The target was coenzyme PQQ synthesis protein D (PqqD) from Couchioplanes caeruleus.

Target sequence: MYPTSVPTALLDVRVRRIGGDFLLSRADRSYSLSDSAAFIWQQIDGRRDATEIAHRLAAEYEVATDAALADTLGVLHELTGLGLLGHAETQTGTGA

Starting antibody Fv, with heavy (HC) and light (LC) chains each numbered sequentially: VH: QVQLQQSGAEVKKPGESLKISCKGSGYNFTKHHIGWVRQMPGKGLEWMGIIYPGRSETRYSPSFQGQVTISADKSISTAYMQWSSLKASDTAMYYCARGGPPEGLSKELRFQVRLEIWGQGTMVTVSS VL: DIQMTQSPSTLSASVGDRVTITCRASQSISNRLAWYQQKPGKAPKLLIYQASTLQSGVPSRFSGSESGTEFTLTISSLQPDDFATYYCQQYYSLPQTFGQGTKLEIK

Backbone model:
């Protein structure tokens, strides 16, 4: 997962809010997210890269942007490892 | 501009109560944990416990469970540590620190936070 | 509880030296390890988190690494400002725990 990667939620992931908790479900597994992980998930739209998501985290949580990027990349990495995100694209070189 | 301002030094006698404060400014107080760390004179750092004001969730080190109370008042962005009956062995520097965003993905791991920004400390002296 | 064993307890070094401080966890803590610097009379300062990520504003001569349950803080070229006490901390599970500290002294 790189700063320019664009994460995409897998189509069979279900999102629910139960008792103030934010849950992601896929197949037979469910995951209760922390508040900050839930915020990061809600920024994933298939268009924002990890850097844009991190800027949103930094603004919402009032933390330094480089710390927010490290945290965002960590969460996106874990979500990918759980099979909840599509593979992050690396930035390709320019058309040159 | 994120700051934690702790209350001033205290000189107390054994058996007295005490409540010290940690006021956060420059950020949304409810979105970050506040951890508490003790440092006895000439000694290392000891993790005492942590509070997440946004959900009023508190956890203690077993070494301090039942000996102190950690609390917060969201309306004034302030966390507290309180003793009902001080002992001479409570003589120490007490730090509060704001957590970074939780690094644990799941709600069950939400206390996986580093101590990012520290208050200046409150010296508590308890002399018999 | 996860024990953090830090070594050495005291380290004497000269300006310009490369120094290494080691911290070992009693069980796996993933990358949930932080390094703090503390000078006399001052609050601790976060240097490194996630084992190897530099906190904003920390000089690049500081670096962290991990191998299994062993974690290392390295200062590549020691500066006068670096003489302090250093602590590792695991924040993987409760209670969070600190190492005993390493006092880095001028030789």
């Amino acid at each position: 997962m790189y700063p320019t990667s664009v994460p995409t939620a897998l189509l069979d992931v279900r999102v629910r809010r139960i008792g103030g908790d934010f849950l992601l479900s896929r197949a037979d597994r469910s995951y209760s997210l922390s508040d900050s992980a839930a915020f990061i998930w809600q920024q994933i739209d298939g268009r924002r890269d990890a850097t844009e998501i991190a800027h949103r985290l930094a603004a919402e949580y009032e933390v330094a942007t480089d710390a927010a990027l490290a945290d965002t990349l960590g969460v996106l990495h874990e979500l990918t490892g759980l099979g909840l995100l599509g593979h992050a694209e690396t930035q390709t070189g320019t058309g040159a | 501009q994120v700051q934690l301002q702790q209350s001033g030094a205290e000189v107390k006698k054994p058996g007295e109560s005490l409540k010290i404060s940690c006021k956060g400014s420059g950020y949304n107080f409810t979105k970050h944990h506040i951890g508490w760390v003790r440092q006895m004179p000439g000694k290392g750092l000891e993790w005492m416990g942590i509070i997440y004001p946004g959900r009023s969730e508190t956890r203690y080190s077993p070494s301090f469970q039942g000996q102190v109370t950690i609390s917060a008042d969201k309306s004034i962005s302030t966390a507290y540590m309180q003793w009902s009956s001080l002992k001479a062995s409570d003589t120490a520097m007490y730090y509060c620190a704001r957590g970074g965003p939780p690094e644990g993905l799941s709600k069950e791991l939400r206390f996986q936070v580093r101590l990012e920004i520290w208050g200046q400390g409150t010296m508590v002296t308890v002399s018999s | 509880d996860i024990q953090m064993t830090q070594s050495p307890s005291t380290l004497s070094a000269s300006v310009g030296d490369r120094v290494t401080i080691t911290c070992r966890a009693s069980q796996s803590i993933s990358n949930r390890l932080a390094w703090y610097q503390q000078k006399p009379g001052k609050a601790p300062k976060l240097l490194i988190y996630q084992a190897s990520t530099l906190q904003s504003g920390v000089p690049s001569r500081f670096s962290g690494s991990e191998s299994g349950t062993e974690f290392t803080l390295t200062i590549s070229s020691l500066q006068p400002d670096d003489f302090a006490t250093y602590y590792c901390q695991q924040y993987y599970s409760l209670p969070q725990t600190f190492g005993q500290g390493t006092k880095l002294e001028i030789k």

All structures and effects on binding were computed, not measured, and reflect how a predictive model judged each interface.

## Mutant 1

HC K31V was predicted to be very harmful. In CDR-H1, the lysine had rested against target E60 and Y61 and formed a salt bridge with E60. The mutant could not be placed reliably, perhaps because valine offers neither the reach nor the charge.

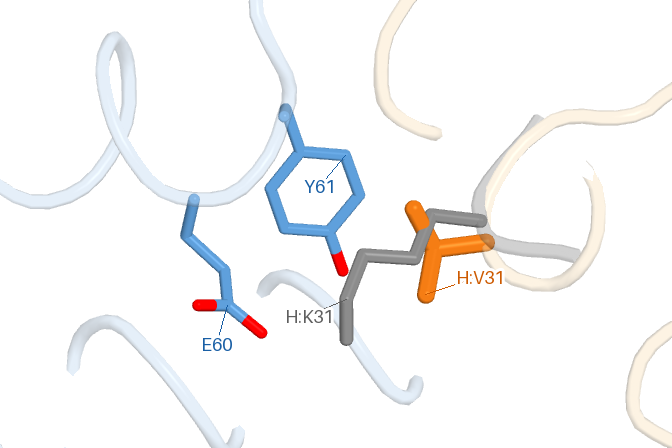
HC K31V beside target E60 and Y61, with the old side chain gray, the new one orange and target residues blue. Each close-up shows one of several predicted models, with close polar atoms joined by dashes; the text follows the consensus of the predictions, so the two can differ.

## Mutant 2

HC G104T was predicted to be harmless. This CDR-H3 position went from grazing target S34 to hydrogen bonding with it through the backbone, and HC P102 settled against target S36. Neither brought a net gain, so the parent was kept.

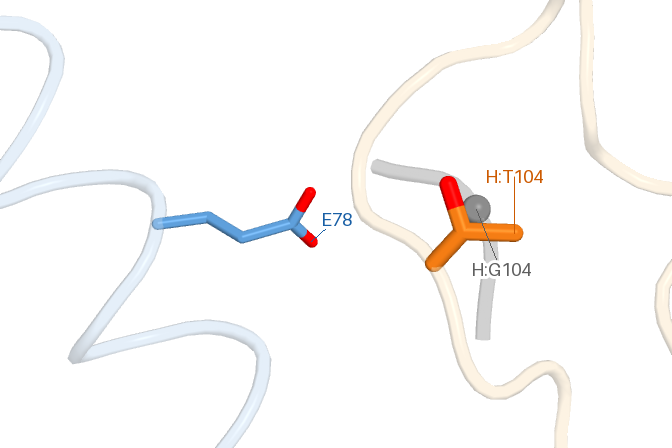
HC G104T with target E78.

## Mutant 3

HC Y27D + HC R98Q + LC S56G matched the parent in silico and was not adopted. HC position 27 largely withdrew from target E62, HC position 98 lost its faint contacts, and LC position 56 lost a hydrogen bond to target D66. These interactions appeared dispensable.

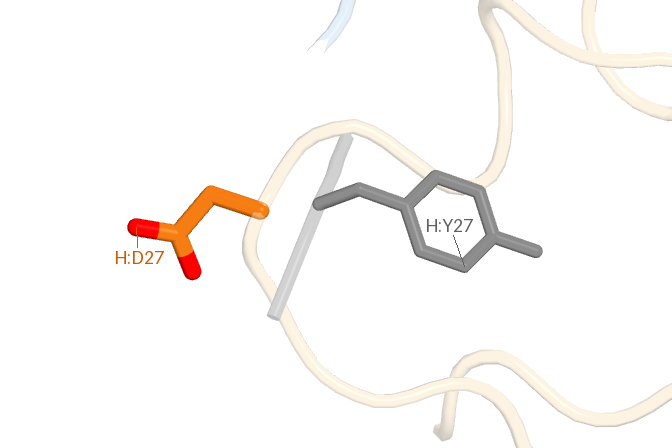
HC Y27D, with the old binder overlaid on the new pose and no target residue near enough to draw.

## Mutant 4

HC R98K + LC S56D underperformed in silico, giving no dependable pose. Aspartate in place of the CDR-L2 serine that had hydrogen bonded to target D66 may have caused repulsion, although the conservative HC mutation could also have contributed.

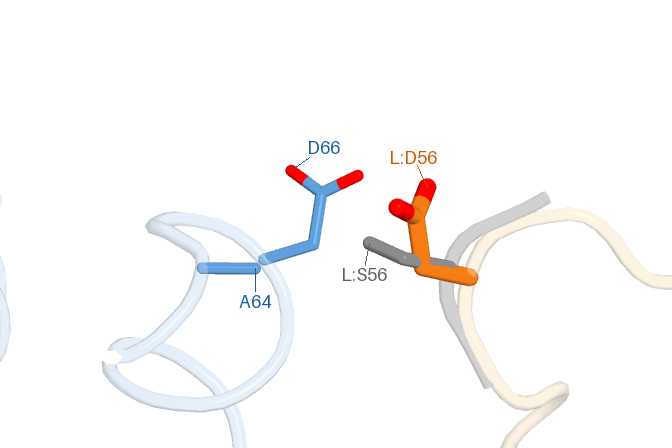
LC S56D with target A64 and D66.

## Mutant 5

HC E108D + V113I + E116D was predicted to be harmless, and the parent stayed. The two CDR-H3 glutamates had only brushed the target, and the shorter aspartates made no lasting contact. HC position 113 was unengaged before and after.

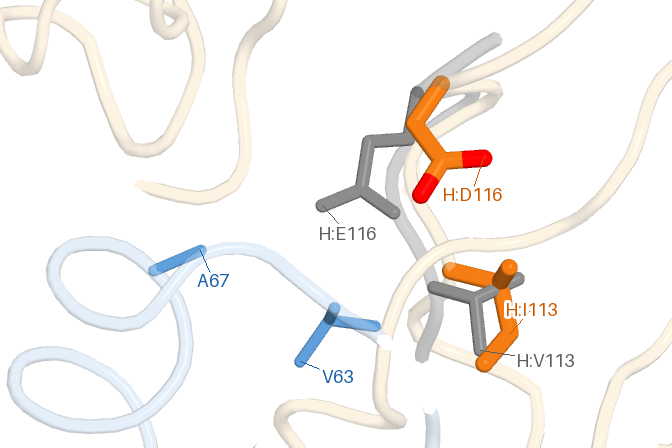
HC E116D and V113I with target V63 and A67.

## Mutant 6

HC R98F performed like the parent in silico and was not retained. Arginine's marginal contacts with target Y61, E62 and V63 disappeared, as did HC P101's packing on target V63 and D71 and LC Q50's hydrogen bond to D71. The positive charge seemed unnecessary here.

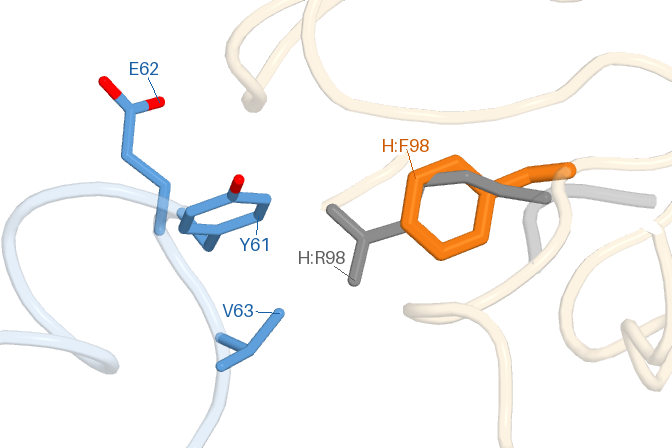
HC R98F with target Y61, E62 and V63.

## Mutant 7

HC E103F + LC Q96A outperformed the parent in silico and replaced it. The CDR-H3 glutamate had sat near the like charge of target D71, whereas phenylalanine nestled among target S36, L57, Y61, V63 and D71. The flanking HC backbone gained hydrogen bonds to target S36 and D71, although HC R114 lost its salt bridge to D71.

Replacing repulsion with nonpolar packing was the likely benefit. LC position 96 had no stable target contact in either form, but the mutations were not tested separately.

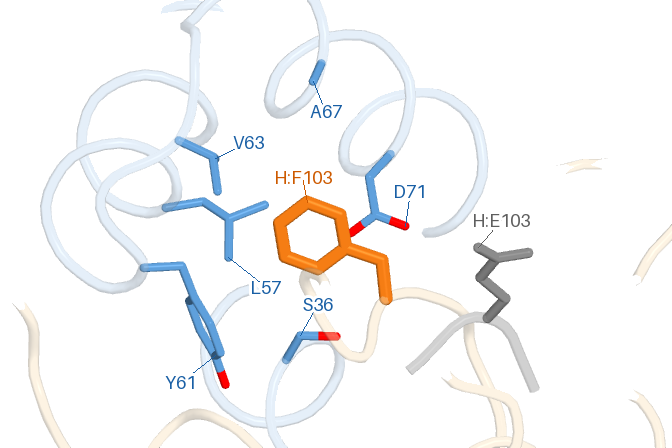
HC E103F with target S36, L57, Y61, V63 and D71, the old binder overlaid on the new pose.

## Mutant 8

HC F103L + L105V + K107L was predicted to be harmless but was not carried forward. In a shifted pose, HC L103 lay against target S36, D71 and V75, while HC V105 kept the packing on target L33, E78 and L79 and added L82. HC L107 lost the salt bridge to target D21 but preserved the backbone bond to S32. The loop thus seemed to accept other hydrophobic side chains.

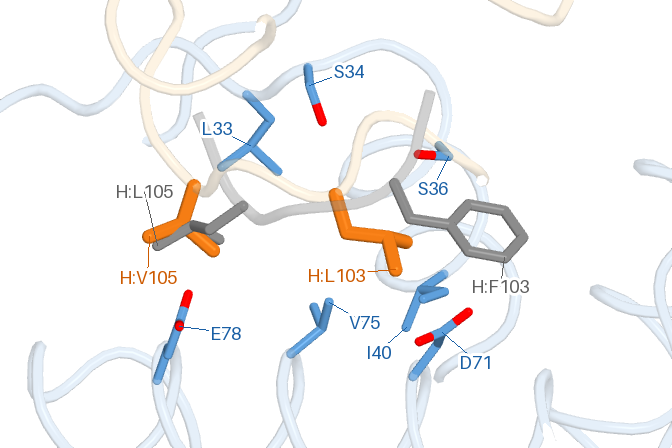
HC L105V and F103L with target L33, S36, D71, V75 and E78.

## Mutant 9

HC Y52D + F103P underperformed severely in silico, and no reliable pose emerged. The CDR-H2 tyrosine had packed against and hydrogen bonded to target D35, which an aspartate would probably repel. Proline removed the ring that had reached target L57 and Y61, and it also restricts the backbone. Either mutation could have been responsible.

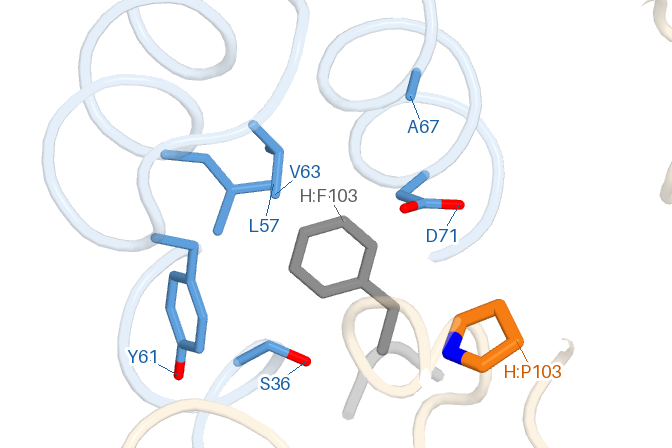
HC F103P with target S36, L57, Y61, V63 and D71.

## Mutant 10

HC K107F was predicted to be helpful, and this mutant became the parent. Phenylalanine gave up the salt bridge to target D21, kept the backbone bond to S32 and lay across S32 and S34. A flat ring covering this strand and the adjoining loop was apparently worth more than the charge pair.

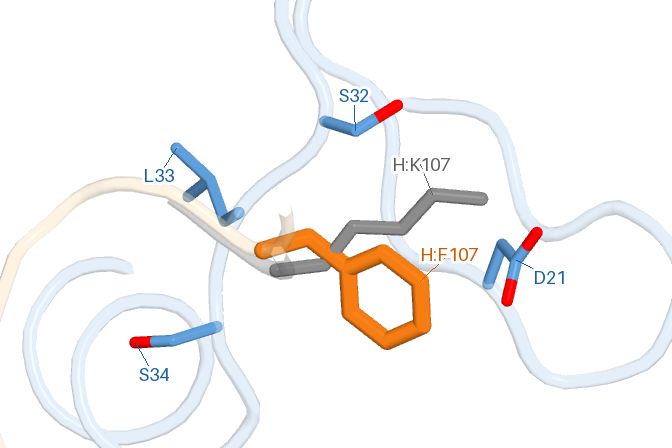
HC K107F with target D21, S32, L33 and S34.

## Mutant 11

HC K31R + P102L was predicted to be harmful. Arginine retained lysine's contacts and added a hydrogen bond to target Y61. Leucine packed against target S36, D71 and V75, but lost proline's backbone bond to S36 and its contact with Y61. Losing proline's rigidity may have unsettled CDR-H3, though this was not isolated.

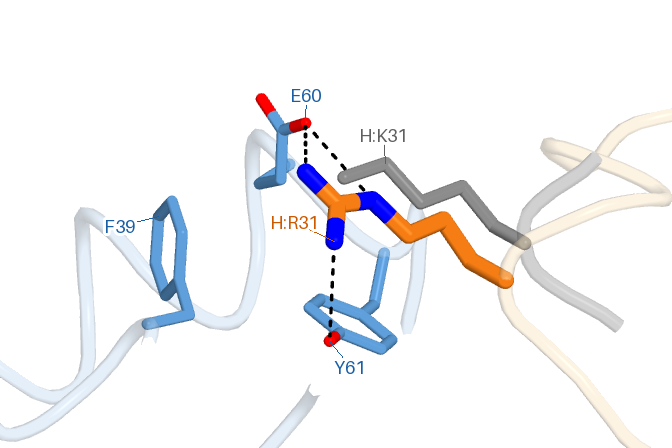
HC K31R with target F39, E60 and Y61.

## Mutant 12

HC K31R + H32F + G104T outperformed the parent in silico, and all three mutations were carried forward. Arginine again hydrogen bonded to target Y61 while bridging to E60. Phenylalanine packed against target Y61 and V63, where histidine had only skimmed Y61, and HC N28 gained hydrogen bonds to the backbone of target E60 and Y61. Threonine paired backbones with target S34, while glycine's bond to D71 was lost.

A closer CDR-H1 fit around target Y61 may explain the gain, but no single mutation could be credited. Arginine's presence here made HC P102L the likelier liability in mutant 11.

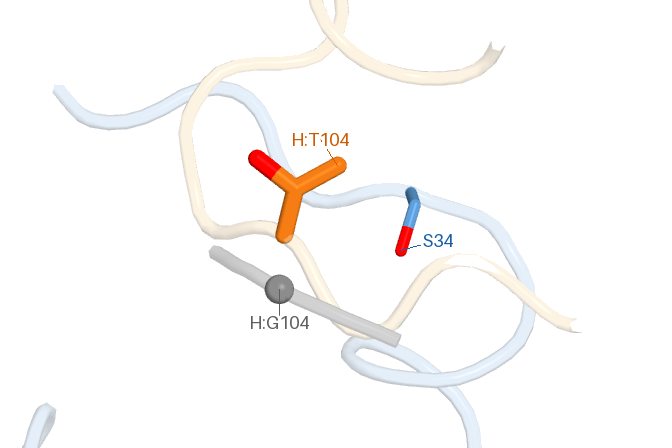
HC G104T with target S34, the old binder overlaid on the new pose.

## Mutant 13

HC R55S + F103Y + F107P was predicted to be strongly harmful. Serine in CDR-H2 lost arginine's salt bridges to target D21 and D35 and its hydrogen bond to G20. The more polar tyrosine no longer reached target I40 or L57. Proline, which lacks an amide hydrogen, lost the backbone bond to target S32. Each loss was a plausible cause.

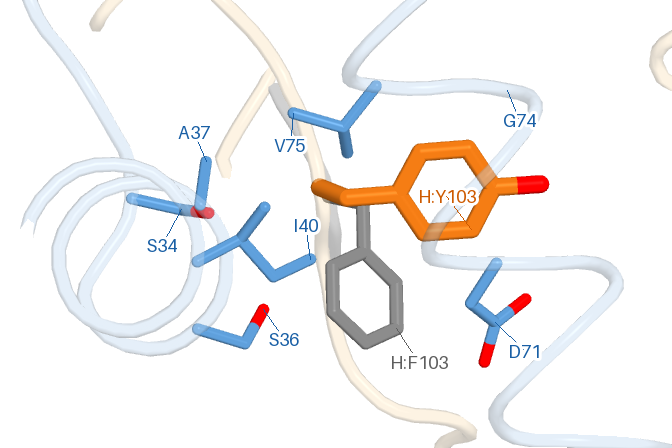
HC F103Y with target S36, I40, D71, G74 and V75.

## Mutant 14

In silico, HC R31K + T104G + L105D underperformed by a wide margin. The first two mutations restored starting residues and removed hydrogen bonds to target Y61 and S34. In a displaced pose, aspartate left leucine's site on target L33 and L79, lying against Y31 with its charge near E78. That mismatch was the leading suspect, since the restored residues had served in earlier parents.

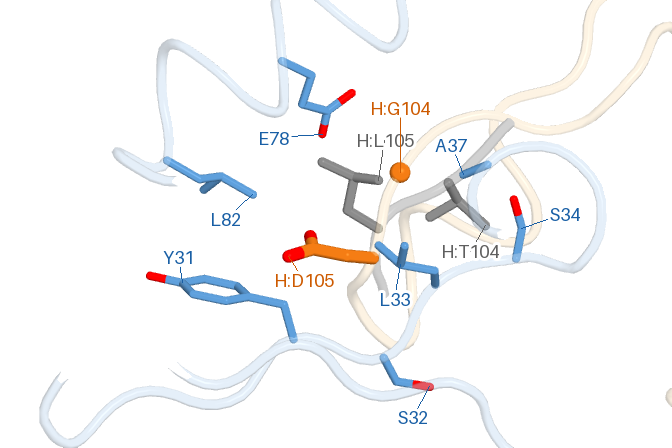
HC L105D and T104G with target Y31, S32, L33, S34 and E78.

## Mutant 15

HC N28I + F103A + S106G was predicted to be highly harmful. Isoleucine lost asparagine's hydrogen bonds to the backbone of target E60 and Y61. Alanine touched only target D71, abandoning S36, I40, L57 and V75. Glycine kept its backbone bond to target S32, but neighboring HC F107 lost its own. The vacated hydrophobic site probably mattered, though its share was unresolved.

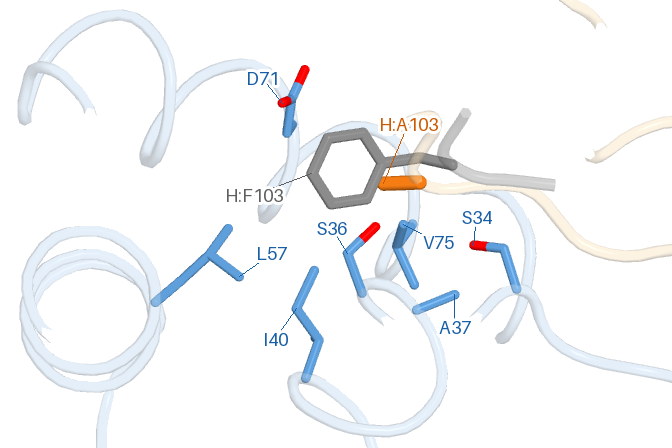
HC F103A with target S36, I40, L57, D71 and V75.

## Mutant 16

HC L105E alone greatly underperformed in silico. Leucine had packed against target L33, E78 and L79; glutamate instead contacted L82 and brought its charge close to E78. In CDR-H1, HC N28 also lost its hold on target E60 and Y61. Consistent with mutant 14, this hydrophobic patch with an acidic edge appeared to reject carboxylates.

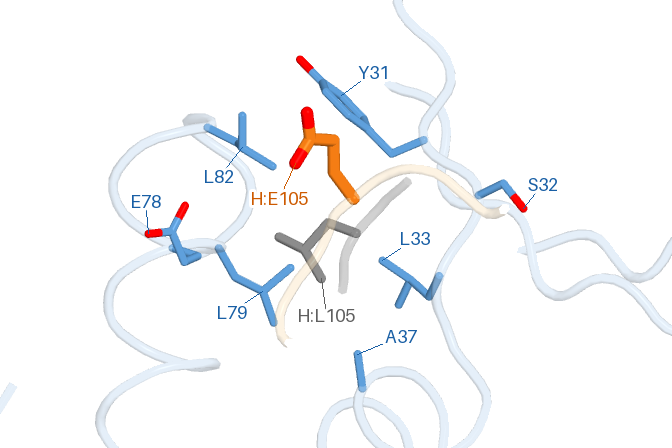
HC L105E with target L33, E78, L79 and L82.

## Mutant 17

HC G54S + G100T was predicted to be very harmful. Neither glycine had engaged the target, and their replacements only grazed target D35 and V63, respectively. HC N28 lost its bonds to target E60 and Y61, while HC R98 gained a salt bridge to E62. The contacts did not readily explain so large a drop; the loops may need backbone angles that favor glycine.

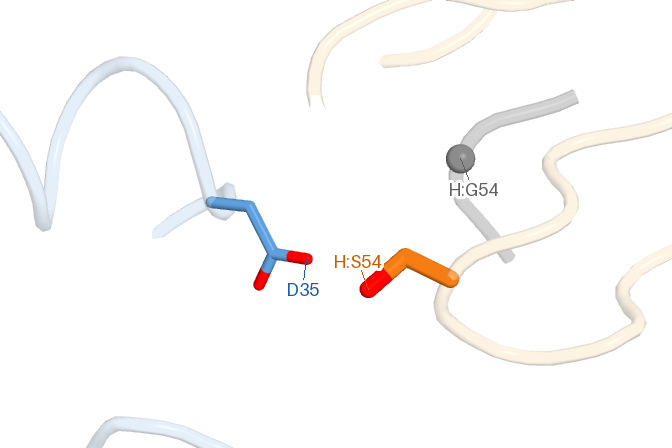
HC G54S with target D35.

## Mutant 18

HC F103H + T104D + F107K underperformed sharply in silico. Histidine held target D71 and V75 but lost S36, I40 and L57. Aspartate kept the backbone pairing with target S34 while adding negative charge to an acidic neighborhood. Lysine regained the salt bridge to target D21 but lost the contacts with S32 and S34. New salt bridges from HC R110 and R114 did not compensate, suggesting that packing mattered more.

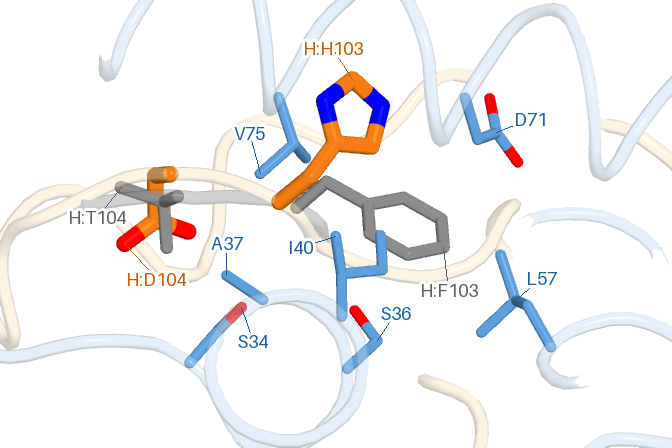
HC F103H and T104D with target S34, S36, I40, L57, D71 and V75.

## Final design and what the predictions favored

Mutant 12 was the best overall and far outperformed the starting design in silico. It carried HC K31R + H32F + E103F + G104T + K107F and LC Q96A.

Final sequence: VH: QVQLQQSGAEVKKPGESLKISCKGSGYNFTRFHIGWVRQMPGKGLEWMGIIYPGRSETRYSPSFQGQVTISADKSISTAYMQWSSLKASDTAMYYCARGGPPFTLSFELRFQVRLEIWGQGTMVTVSS VL: DIQMTQSPSTLSASVGDRVTITCRASQSISNRLAWYQQKPGKAPKLLIYQASTLQSGVPSRFSGSESGTEFTLTISSLQPDDFATYYCQQYYSLPATFGQGTKLEIK

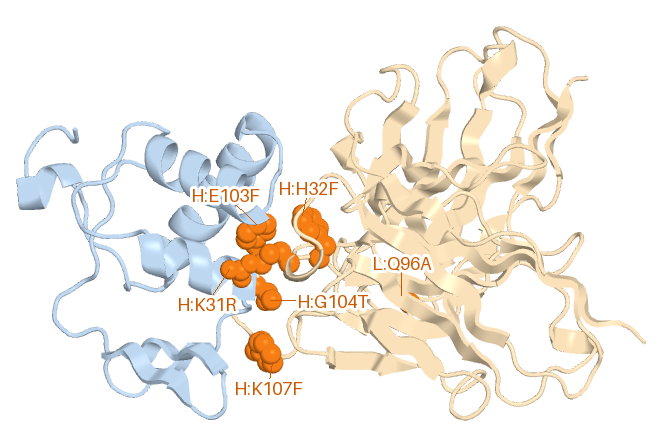
The final complex, with the target pale blue, the binder pale orange and side chains that differ from the start as orange spheres.

The HC carried the confidently modelled interface. In CDR-H3, the predictions favored phenylalanine at 103 against target I40, L57 and V75, an aliphatic residue at 105 against target L33 and L79, and phenylalanine at 107 over target S32 and S34. Backbone hydrogen bonds from HC P102, T104, S106 and F107 fastened this loop along target S32 to S36.

Around that core, the favored design had a long, basic residue at HC 31 for target E60, with HC N28 and aromatic HC F32 engaging target Y61. HC Y52 and R55 met target D35, and R55 also reached D21, although neither was mutated alone.

The predictions argued most directly against valine at HC 31 and an acid at HC 105. Combined mutations also cautioned against small or polar residues at HC 103, proline at HC 103 or 107, acids facing target D35 or D66, and replacing HC P102 or the glycines at HC 54 and 100. Although this surface is acidic, extra salt bridges did not substitute for hydrophobic fit and backbone pairing.